Lecture notes: reading the interface of a designed minibinder

The target is a DUF3795 domain-containing protein from bacteria.

Target sequence: MNRTTRRKFVKGVAGATVCCACFSFNPLAVSETEKENNVQDEKGKEHLAAVCGTYCGACPAYLARHSDDEQIKKRMQKRLSSEPVKAMKGIPNPGWMDGILCDGCLSGGQIALHCQRCAIKLCAGEKQNVTRCSDCNELPCYRISNMINTGLLHRAEYLPNLKKIREMGVQEWVKYEEERWRCPRCSAPLSWYDAECVVCGEPRSKKLFPLSVNDPKSL
Starting binder sequence: DDMKEKLRKLIIYLLKYVDKNGDDDDDGISAIAKSILEYLLRALDNGYDYDSIMNDIAELAIIIF

Backbone model:
Amino acid sequence: MNRTTRRKFVKGVAGATVCCACFSFNPLAVSETEKENNVQDEKGKEHLAAVCGTYCGACPAYLARHSDDEQIKKRMQKRLSSEPVKAMKGIPNPGWMDGILCDGCLSGGQIALHCQRCAIKLCAGEKQNVTRCSDCNELPCYRISNMINTGLLHRAEYLPNLKKIREMGVQEWVKYEEERWRCPRCSAPLSWYDAECVVCGEPRSKKLFPLSVNDPKSL
Amino acid sequence: DDMKEKLRKLIIYLLKYVDKNGDDDDDGISAIAKSILEYLLRALDNGYDYDSIMNDIAELAIIIF
Repeated sequence: MNRTTRRKFVKGVAGATVCCACFSFNPLAVSETEKENNVQDEKGKEHLAAVCGTYCGACPAYLARHSDDEQIKKRMQKRLSSEPVKAMKGIPNPGWMDGILCDGCLSGGQIALHCQRCAIKLCAGEKQNVTRCSDCNELPCYRISNMINTGLLHRAEYLPNLKKIREMGVQEWVKYEEERWRCPRCSAPLSWYDAECVVCGEPRSKKLFPLSVNDPKSL
Repeated sequence: DDMKEKLRKLIIYLLKYVDKNGDDDDDGISAIAKSILEYLLRALDNGYDYDSIMNDIAELAIIIF
């Protein structure tokens, strides 16, 4: 380390700052310059890493909205027409049915109405420098633990997912999860509680958590 | 108060629905739904946050029903 001036030192640090300032969503920049063909495709995938560590690409509500496959859409249509969903219309939240389809809580788009009030999402939104719970140094916390303790099996993956996001980064983790939730036979997206691929009937991938109530530890 | 009773009636209705339709559905999935609904009924009685309870019911509806 020579007797280099502090100005050179400051200039060298600027490279690290540039990495943090990727505002790929600047609409003015998009309209003013030639755009890389891949930028919008990459932007469309980072939001699949939810605040809580959920992979939105396996959510049946996300898939019903974003998949072109008719069997995936029919799955949600059947659920929206079911007696349990009809019974929920009496709760003071009248937009619930219209808002059940979702773009993901970090998409900037439509968020399912029940997810708009998610305590985990709201907590992250109130903290500076926290976009996802993977950015938060308070993990594990009671909000995450309370959600896991409800017993929905896909929620047991919150903490392992958040750890992987820290280790791999968001983009690489989303690629990893997309492959993990892919049907090994037909490549259609699998969903959290499908016992088989709704497109081709292939049995649930062994890479995914088992569907069992006998012992949560078996997961 | 009024929300608590609406949520209680909804959870009890859903418990009856799961019991009535359990043989026609995957036994593992119906058992998960029942366990969750029983937990939510206790959570409601213990004064847990209504938005959190509604969030869990909505998740259950889009995932299992």

Every structure and every effect on binding described here was computed, the effects from an interface score given by a structure prediction model, and nothing was measured.

Trial 1. Two mutations were made together in the starting design: Y to F at position 13 and I to P at position 57. The pair was predicted to impair binding severely, so the starting design was kept. Y13, in the binder's first helix, had rested on the target's A87, and I57, in its third helix, on the target's M88. With both changes the model no longer placed the binder with confidence, so no new contacts can be read. Proline commonly disrupts helices, which makes it the likelier culprit, but the two mutations were never separated.

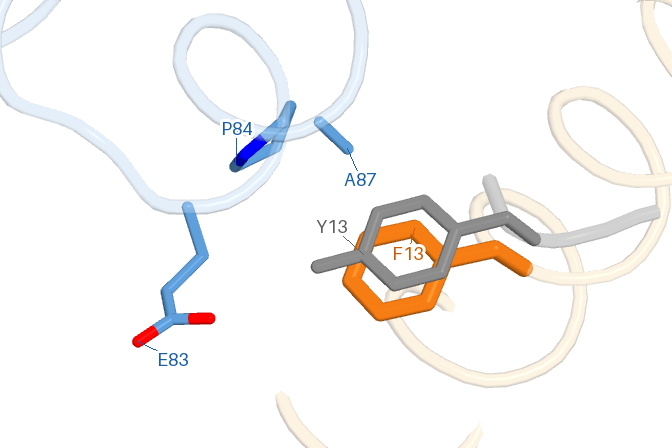
Y to F at position 13, near E83, P84 and A87 of the target; the old side chain is gray, the new one orange and the target's residues blue. Only one of the repeated predictions is pictured each time, with dashes for its possible hydrogen bonds; the text counts only contacts that most of the models share.

Trial 2. The mutations were I to M at position 32, in the second helix, and E to N at position 59, in the third. Predicted affinity was essentially unchanged, and the starting design stayed in place. I32 had touched only L153 of the target; M32 also reached G151, L152 and Y193. E59 had lain against L152 and hydrogen-bonded to H154, whereas N59 hydrogen-bonded to H114 instead. Gains at one position may have offset losses at the other, but the pair cannot settle that.

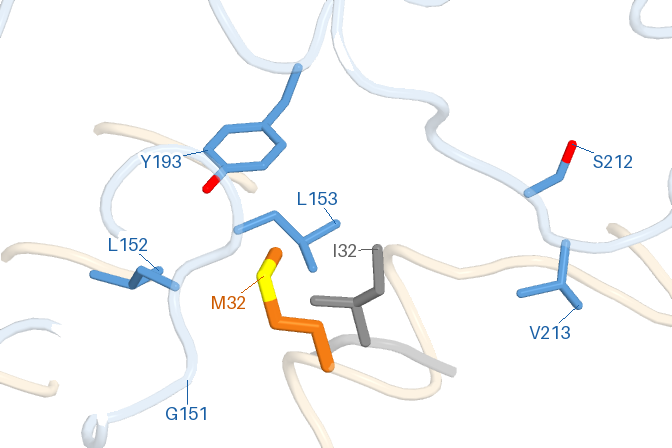
I to M at position 32, with the target's G151, L152, L153, Y193, S212 and V213.

Trial 3. Y to L at position 17 was combined with L to I at position 60. The double mutant was predicted to bind worse than the starting design, which was retained. Residue 17 is in the first helix, and both Y17 and L17 touched E83 and P84 of the target. Residue 60, in the third helix, made only marginal contact with L152 either way. Elsewhere, I29 lost Y193 and I62 lost M76, while A58 and A61 gained contacts. Losing the aromatic ring at position 17 may have mattered, but position 60 changed too.

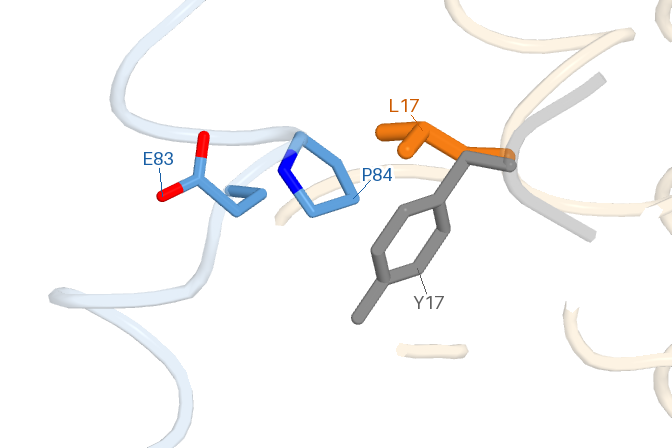
Y to L at position 17, beside E83 and P84 of the target.

Trial 4. A single mutation, N to H at position 55, was predicted to improve binding, and it was carried forward as the best design so far. This third-helix residue had touched only H114 of the target. H55 kept that contact and added C115 and C118. The larger, aromatic side chain probably helped by covering more of this patch. D27 of the binder also gained a backbone-to-backbone hydrogen bond with V213, while M54 lost I91.

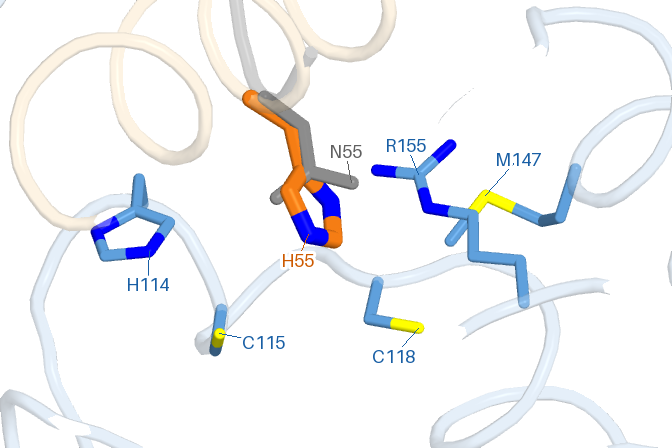
N to H at position 55, with H114, C115, C118, M147 and R155 of the target.

Trial 5. Next came E to H at position 59, computed to be unfavorable; the best design so far was unchanged. E59 had made a hydrogen bond to H154 and a salt bridge with R155 of the target. H59 only grazed H114, L152, H154 and R155. The likely cost was the loss of a negative charge facing R155. N59 in trial 2 also lacked that charge without a net penalty, but it had a hydrogen bond to H114 and a second mutation alongside it.

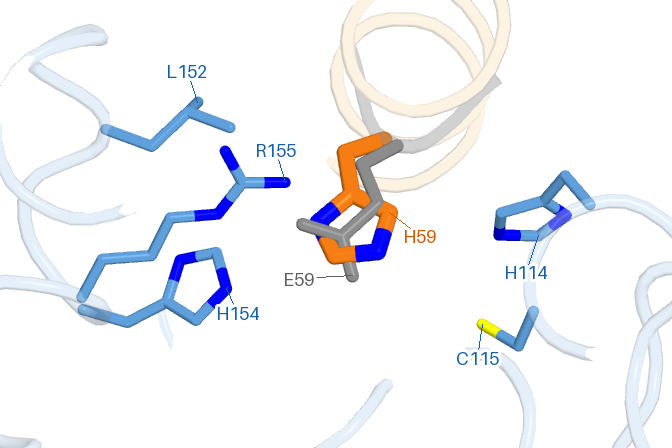
E to H at position 59, near the target's H114, C115, L152, H154 and R155.

Trial 6. I to M at position 57 left predicted affinity about where it was, so it was not adopted. Both side chains rested on M88 of the target, exchanging one flexible or branched nonpolar group for another. Nearby, L14 gained M88 and M54 regained I91, while D27 lost its backbone hydrogen bond with V213. The similar nonpolar character at position 57 probably explains the small effect.

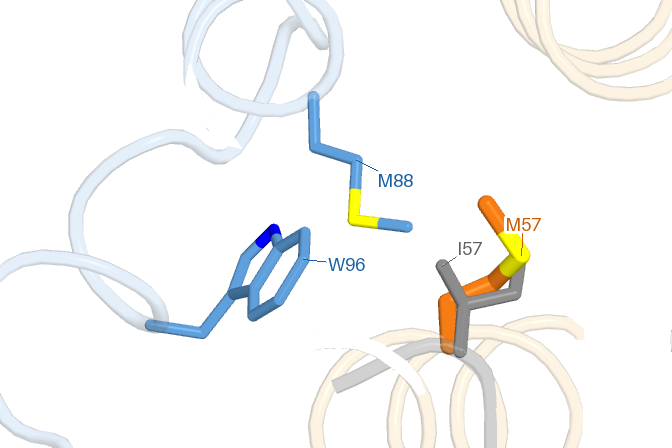
I to M at position 57, with M88 and W96 of the target.

Trial 7. I to T at position 63, near the end of the third helix, was predicted to boost binding and became part of the best design so far. I63 had lain against W192 and Y193 of the target, with its backbone hydrogen-bonded to R79. T63 kept all of this and added P60. E59 also gained contact with L152 and H154, and I64 with Y193. The smaller, partly polar threonine may suit this spot better, though the contacts alone do not prove it.

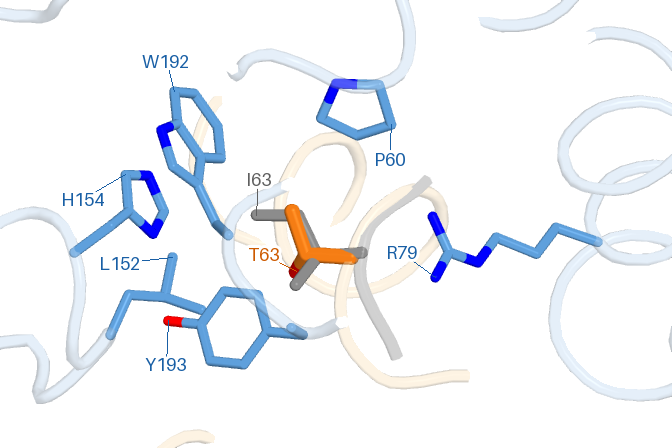
I to T at position 63, with P60, R79, L152, H154, W192 and Y193 of the target.

Trial 8. The mutation I to F at position 36, in the second helix, was predicted to diminish binding, and the best design so far stood. I36 had touched T150, G151 and L152 of the target; F36 kept T150 and L152 but lost G151. The bulkier ring probably fits less well here. In the same model D56 lost its hydrogen bond and packing with T150, and Y17 lost E83, although L7 gained I91.

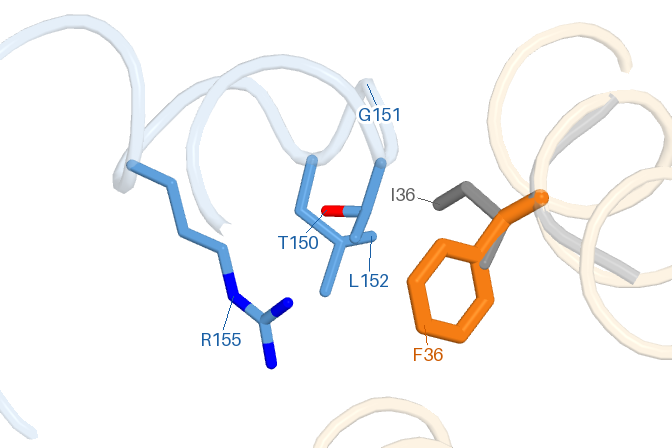
I to F at position 36, beside the target's T150, G151, L152 and R155.

Trial 9. With S to Q at position 52, predicted affinity hardly moved, and the mutation was not kept. S52, in the third helix, had no steady contact with the target. The longer Q52 side chain formed a hydrogen bond to the backbone of A119, and the side chain of H55 formed one to the backbone of H114. I62, meanwhile, lost P60. A new polar contact at the rim evidently need not bring a predicted gain.

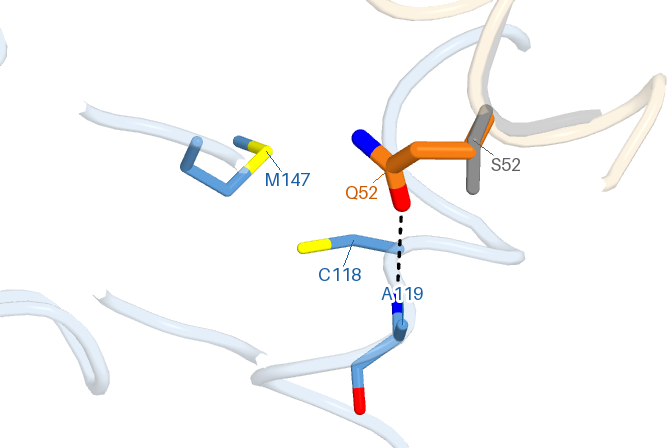
S to Q at position 52, with C118, A119 and M147 of the target.

Trial 10. E to D at position 59 was paired with F to L at position 65, the binder's last residue. Together they were predicted to bind about as well as the best design so far, which was kept. D59 preserved the hydrogen bond to H154 and the salt bridge with R155 of the target, losing only its packing against H154. L65 stayed on P84, as F65 had. Retaining the acid at 59 and a nonpolar group at 65 is consistent with the level result.

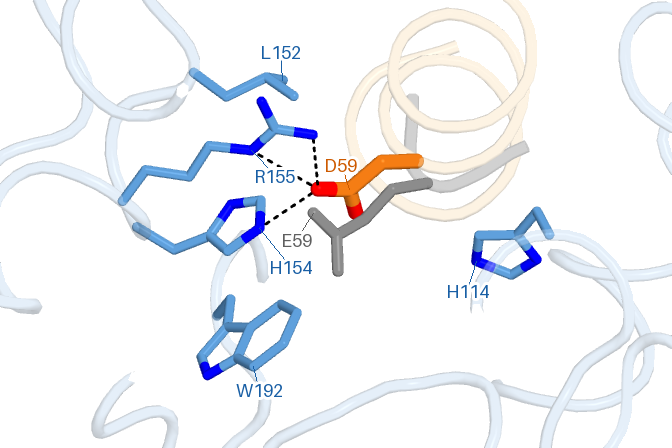
E to D at position 59, near H114, L152, H154, R155 and W192 of the target.

Trial 11. D to N at position 56 and A to V at position 61, both in the third helix, were computed to be neutral overall and were not carried forward. D56 had a salt bridge with R155 of the target and a hydrogen bond to T150. N56 had a hydrogen bond to R155 and still touched T150. V61 kept M88 and added P84 and V85. Extra nonpolar contact may have compensated for the lost charge, but the trial does not separate the two.

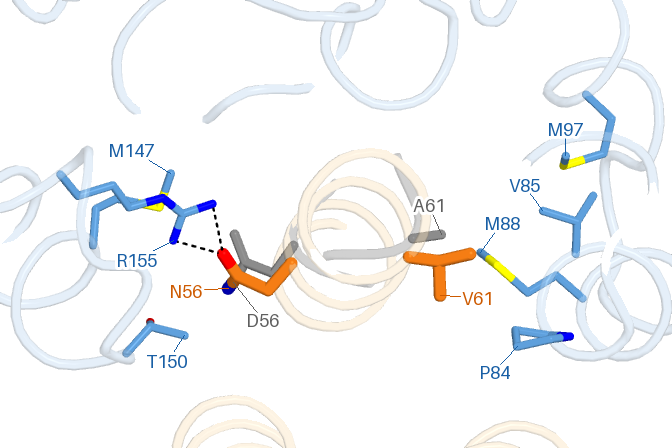
D to N at position 56 and A to V at position 61, with the target's P84, V85, M88, M97, M147, T150 and R155.

Trial 12. Y to W at position 17 was predicted to make little difference to binding, and the best design so far remained. Y17 had touched E83 and P84 of the target; W17 held P84 but lost E83. M54 also lost W96. Both side chains are aromatic, which may be why the exchange was tolerated.

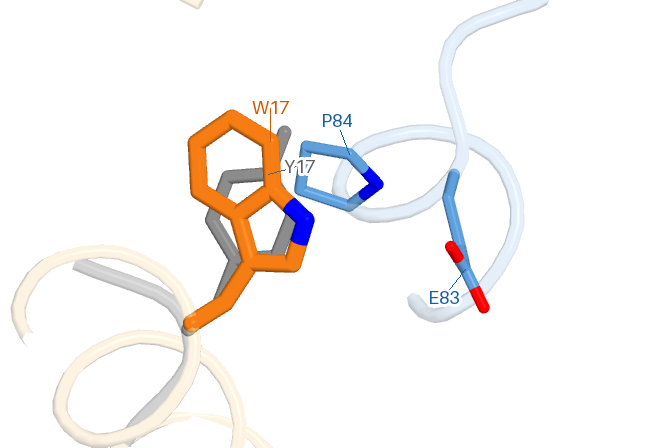
Y to W at position 17, beside E83 and P84 of the target.

Trial 13. L to I at position 10, in the first helix, gave no clear change in predicted affinity and was set aside. Both residues touched M88 and I91 of the target. The only other listed loss was between I62 and I100. The two side chains are equally nonpolar and alike in size, in keeping with the result.

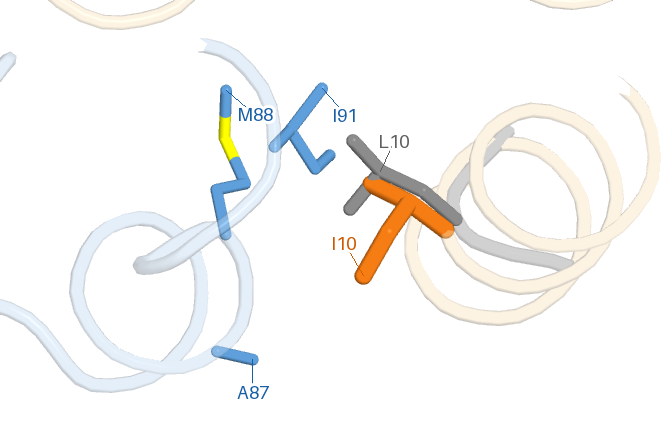
L to I at position 10, with A87, M88 and I91 of the target.

Trial 14. I to V at position 32 was joined by L to Y at position 40, also in the second helix. The combination was predicted to impair binding severely, and the best design so far was kept. V32 held the same target residues as I32, L153 and V213, and residue 40 met T150 only marginally before and after. I36 lost T150, D51 lost its packing on R117, and H55 lost C118, while Y50 gained a hydrogen bond to the backbone of P92. These shifts do not explain so large a drop, and neither mutation can be singled out.

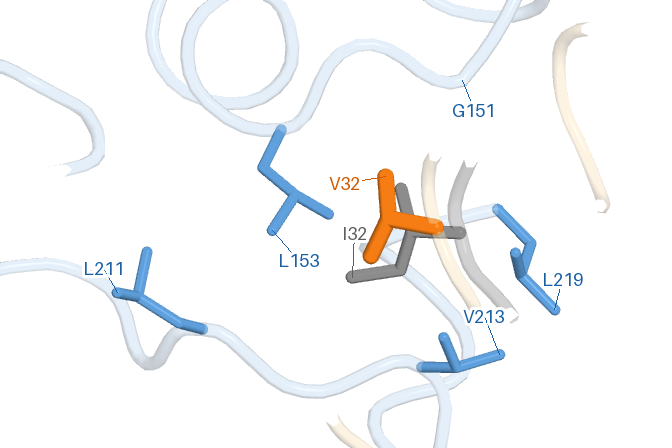
I to V at position 32, near the target's G151, L153, L211, V213 and L219.

Trial 15. K to L at position 6 and Y to Q at position 39 were predicted to bind worse as a pair, so neither was kept. In the first helix, L6 stayed on P92 of the target, as K6 had. In the second helix, Y39 had lain against N149 and T150; Q39 kept packing only on T150, though its side chain formed hydrogen bonds to the backbone of both. Losing the aromatic surface at 39 may have cost more than those bonds returned, but position 6 had changed as well.

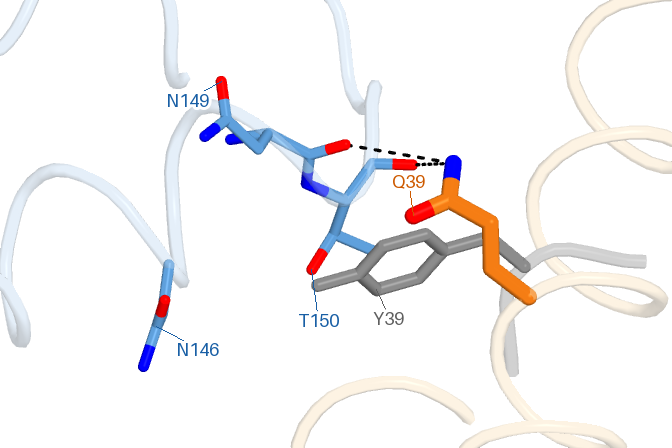
Y to Q at position 39, with N146, N149 and T150 of the target.

Trial 16. I to V at position 36 was tested with F to L at position 65. The pair was predicted to improve binding, and both mutations were carried forward in the best design so far. V36 kept G151 and L152 of the target but gave up T150; L65 stayed on P84. D56 also lost its contacts with T150, as it had in trial 8, so that loss alone does not decide the outcome. A smaller side chain beside G151 may help, but the credit cannot be divided.

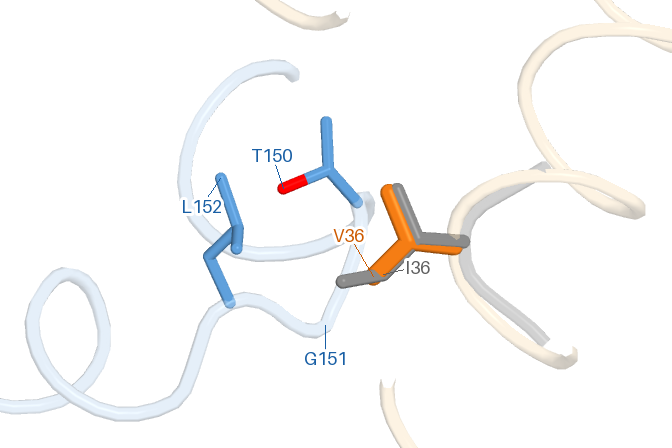
I to V at position 36, beside T150, G151 and L152 of the target.

Trial 17. L to Y at position 7 and I to F at position 57 came together, and predicted affinity stayed level; the best design so far was unchanged. L7, in the first helix, had only grazed I91 of the target, whereas Y7 lay firmly on I91 and P92. F57 kept M88, as I57 had. M54 exchanged W96 for H114. The added contact at position 7 brought no net predicted gain in this pair.

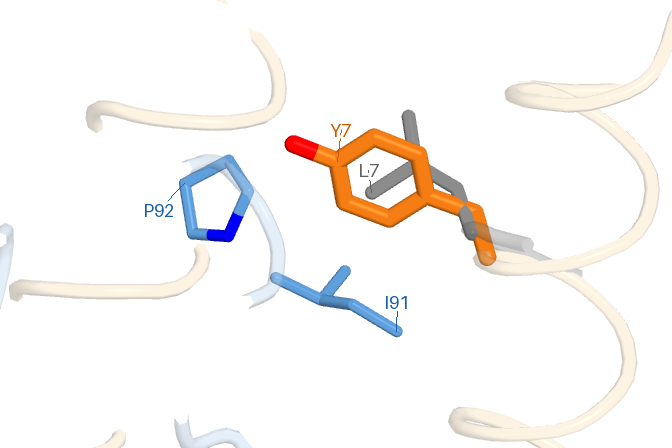
L to Y at position 7, with I91 and P92 of the target.

Trial 18. L to I at position 10 returned, now with A to S at position 58. Binding was predicted to be about the same, and neither mutation was adopted. I10 kept M88 and I91 of the target but lost A87. S58, in the third helix, kept H114 but lost W96. The small size of both A and S may have limited the effect.

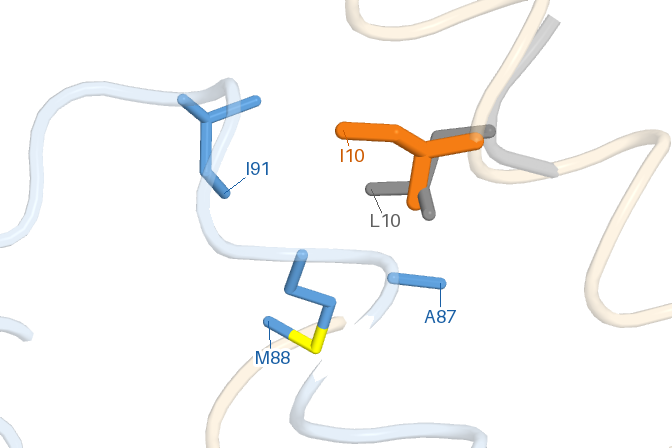
L to I at position 10, near A87, M88 and I91 of the target.

The overall best was therefore the design from trial 16, which carries V36, H55, T63 and L65 and is predicted to bind far better than the starting design.

Final binder sequence: DDMKEKLRKLIIYLLKYVDKNGDDDDDGISAIAKSVLEYLLRALDNGYDYDSIMHDIAELAITIL

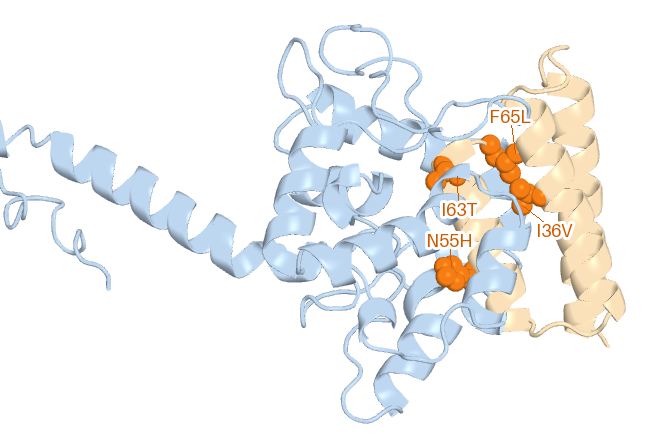
The whole final complex, with the target pale blue, the binder pale orange and the side chains that differ from the start shown as orange spheres.

What this target wants from a binder, as far as the predictions go, is a mostly nonpolar three-helix surface with a few well-placed charges. Along the first helix, positions 10, 14 and 17 cover the target's P84, A87, M88 and I91. Position 10 accepts L or I; position 17 appears to favor an aromatic residue, since W held level while L fell in a paired trial.

On the second helix, positions 32, 36 and 39 meet the stretch from N149 to L153. The predictions favor a compact, branched nonpolar residue at 36 and disfavor F there. Y at 39 looks worth keeping, though its replacement by Q was tested only alongside another change.

On the third helix, H at 55 is favored against H114 and C118, and T at 63 against P60, W192 and Y193. Position 57 needs a nonpolar side chain over M88: I, M and F all served, while P was part of a severe failure. An acid at 59 suits H154 and R155; D kept those interactions, H was unfavorable, and N remains unclear. D51 and D56 pair with R117 and R155, although N at 56 was tolerated beside V61. At the end of the chain, L or F at 65 can cover P84.

The predictions advise against proline within the helices, bulk beside G151 and loss of the charge facing R155 without a replacement contact. They also show that added contacts, as at positions 7 and 52, do not guarantee a better design.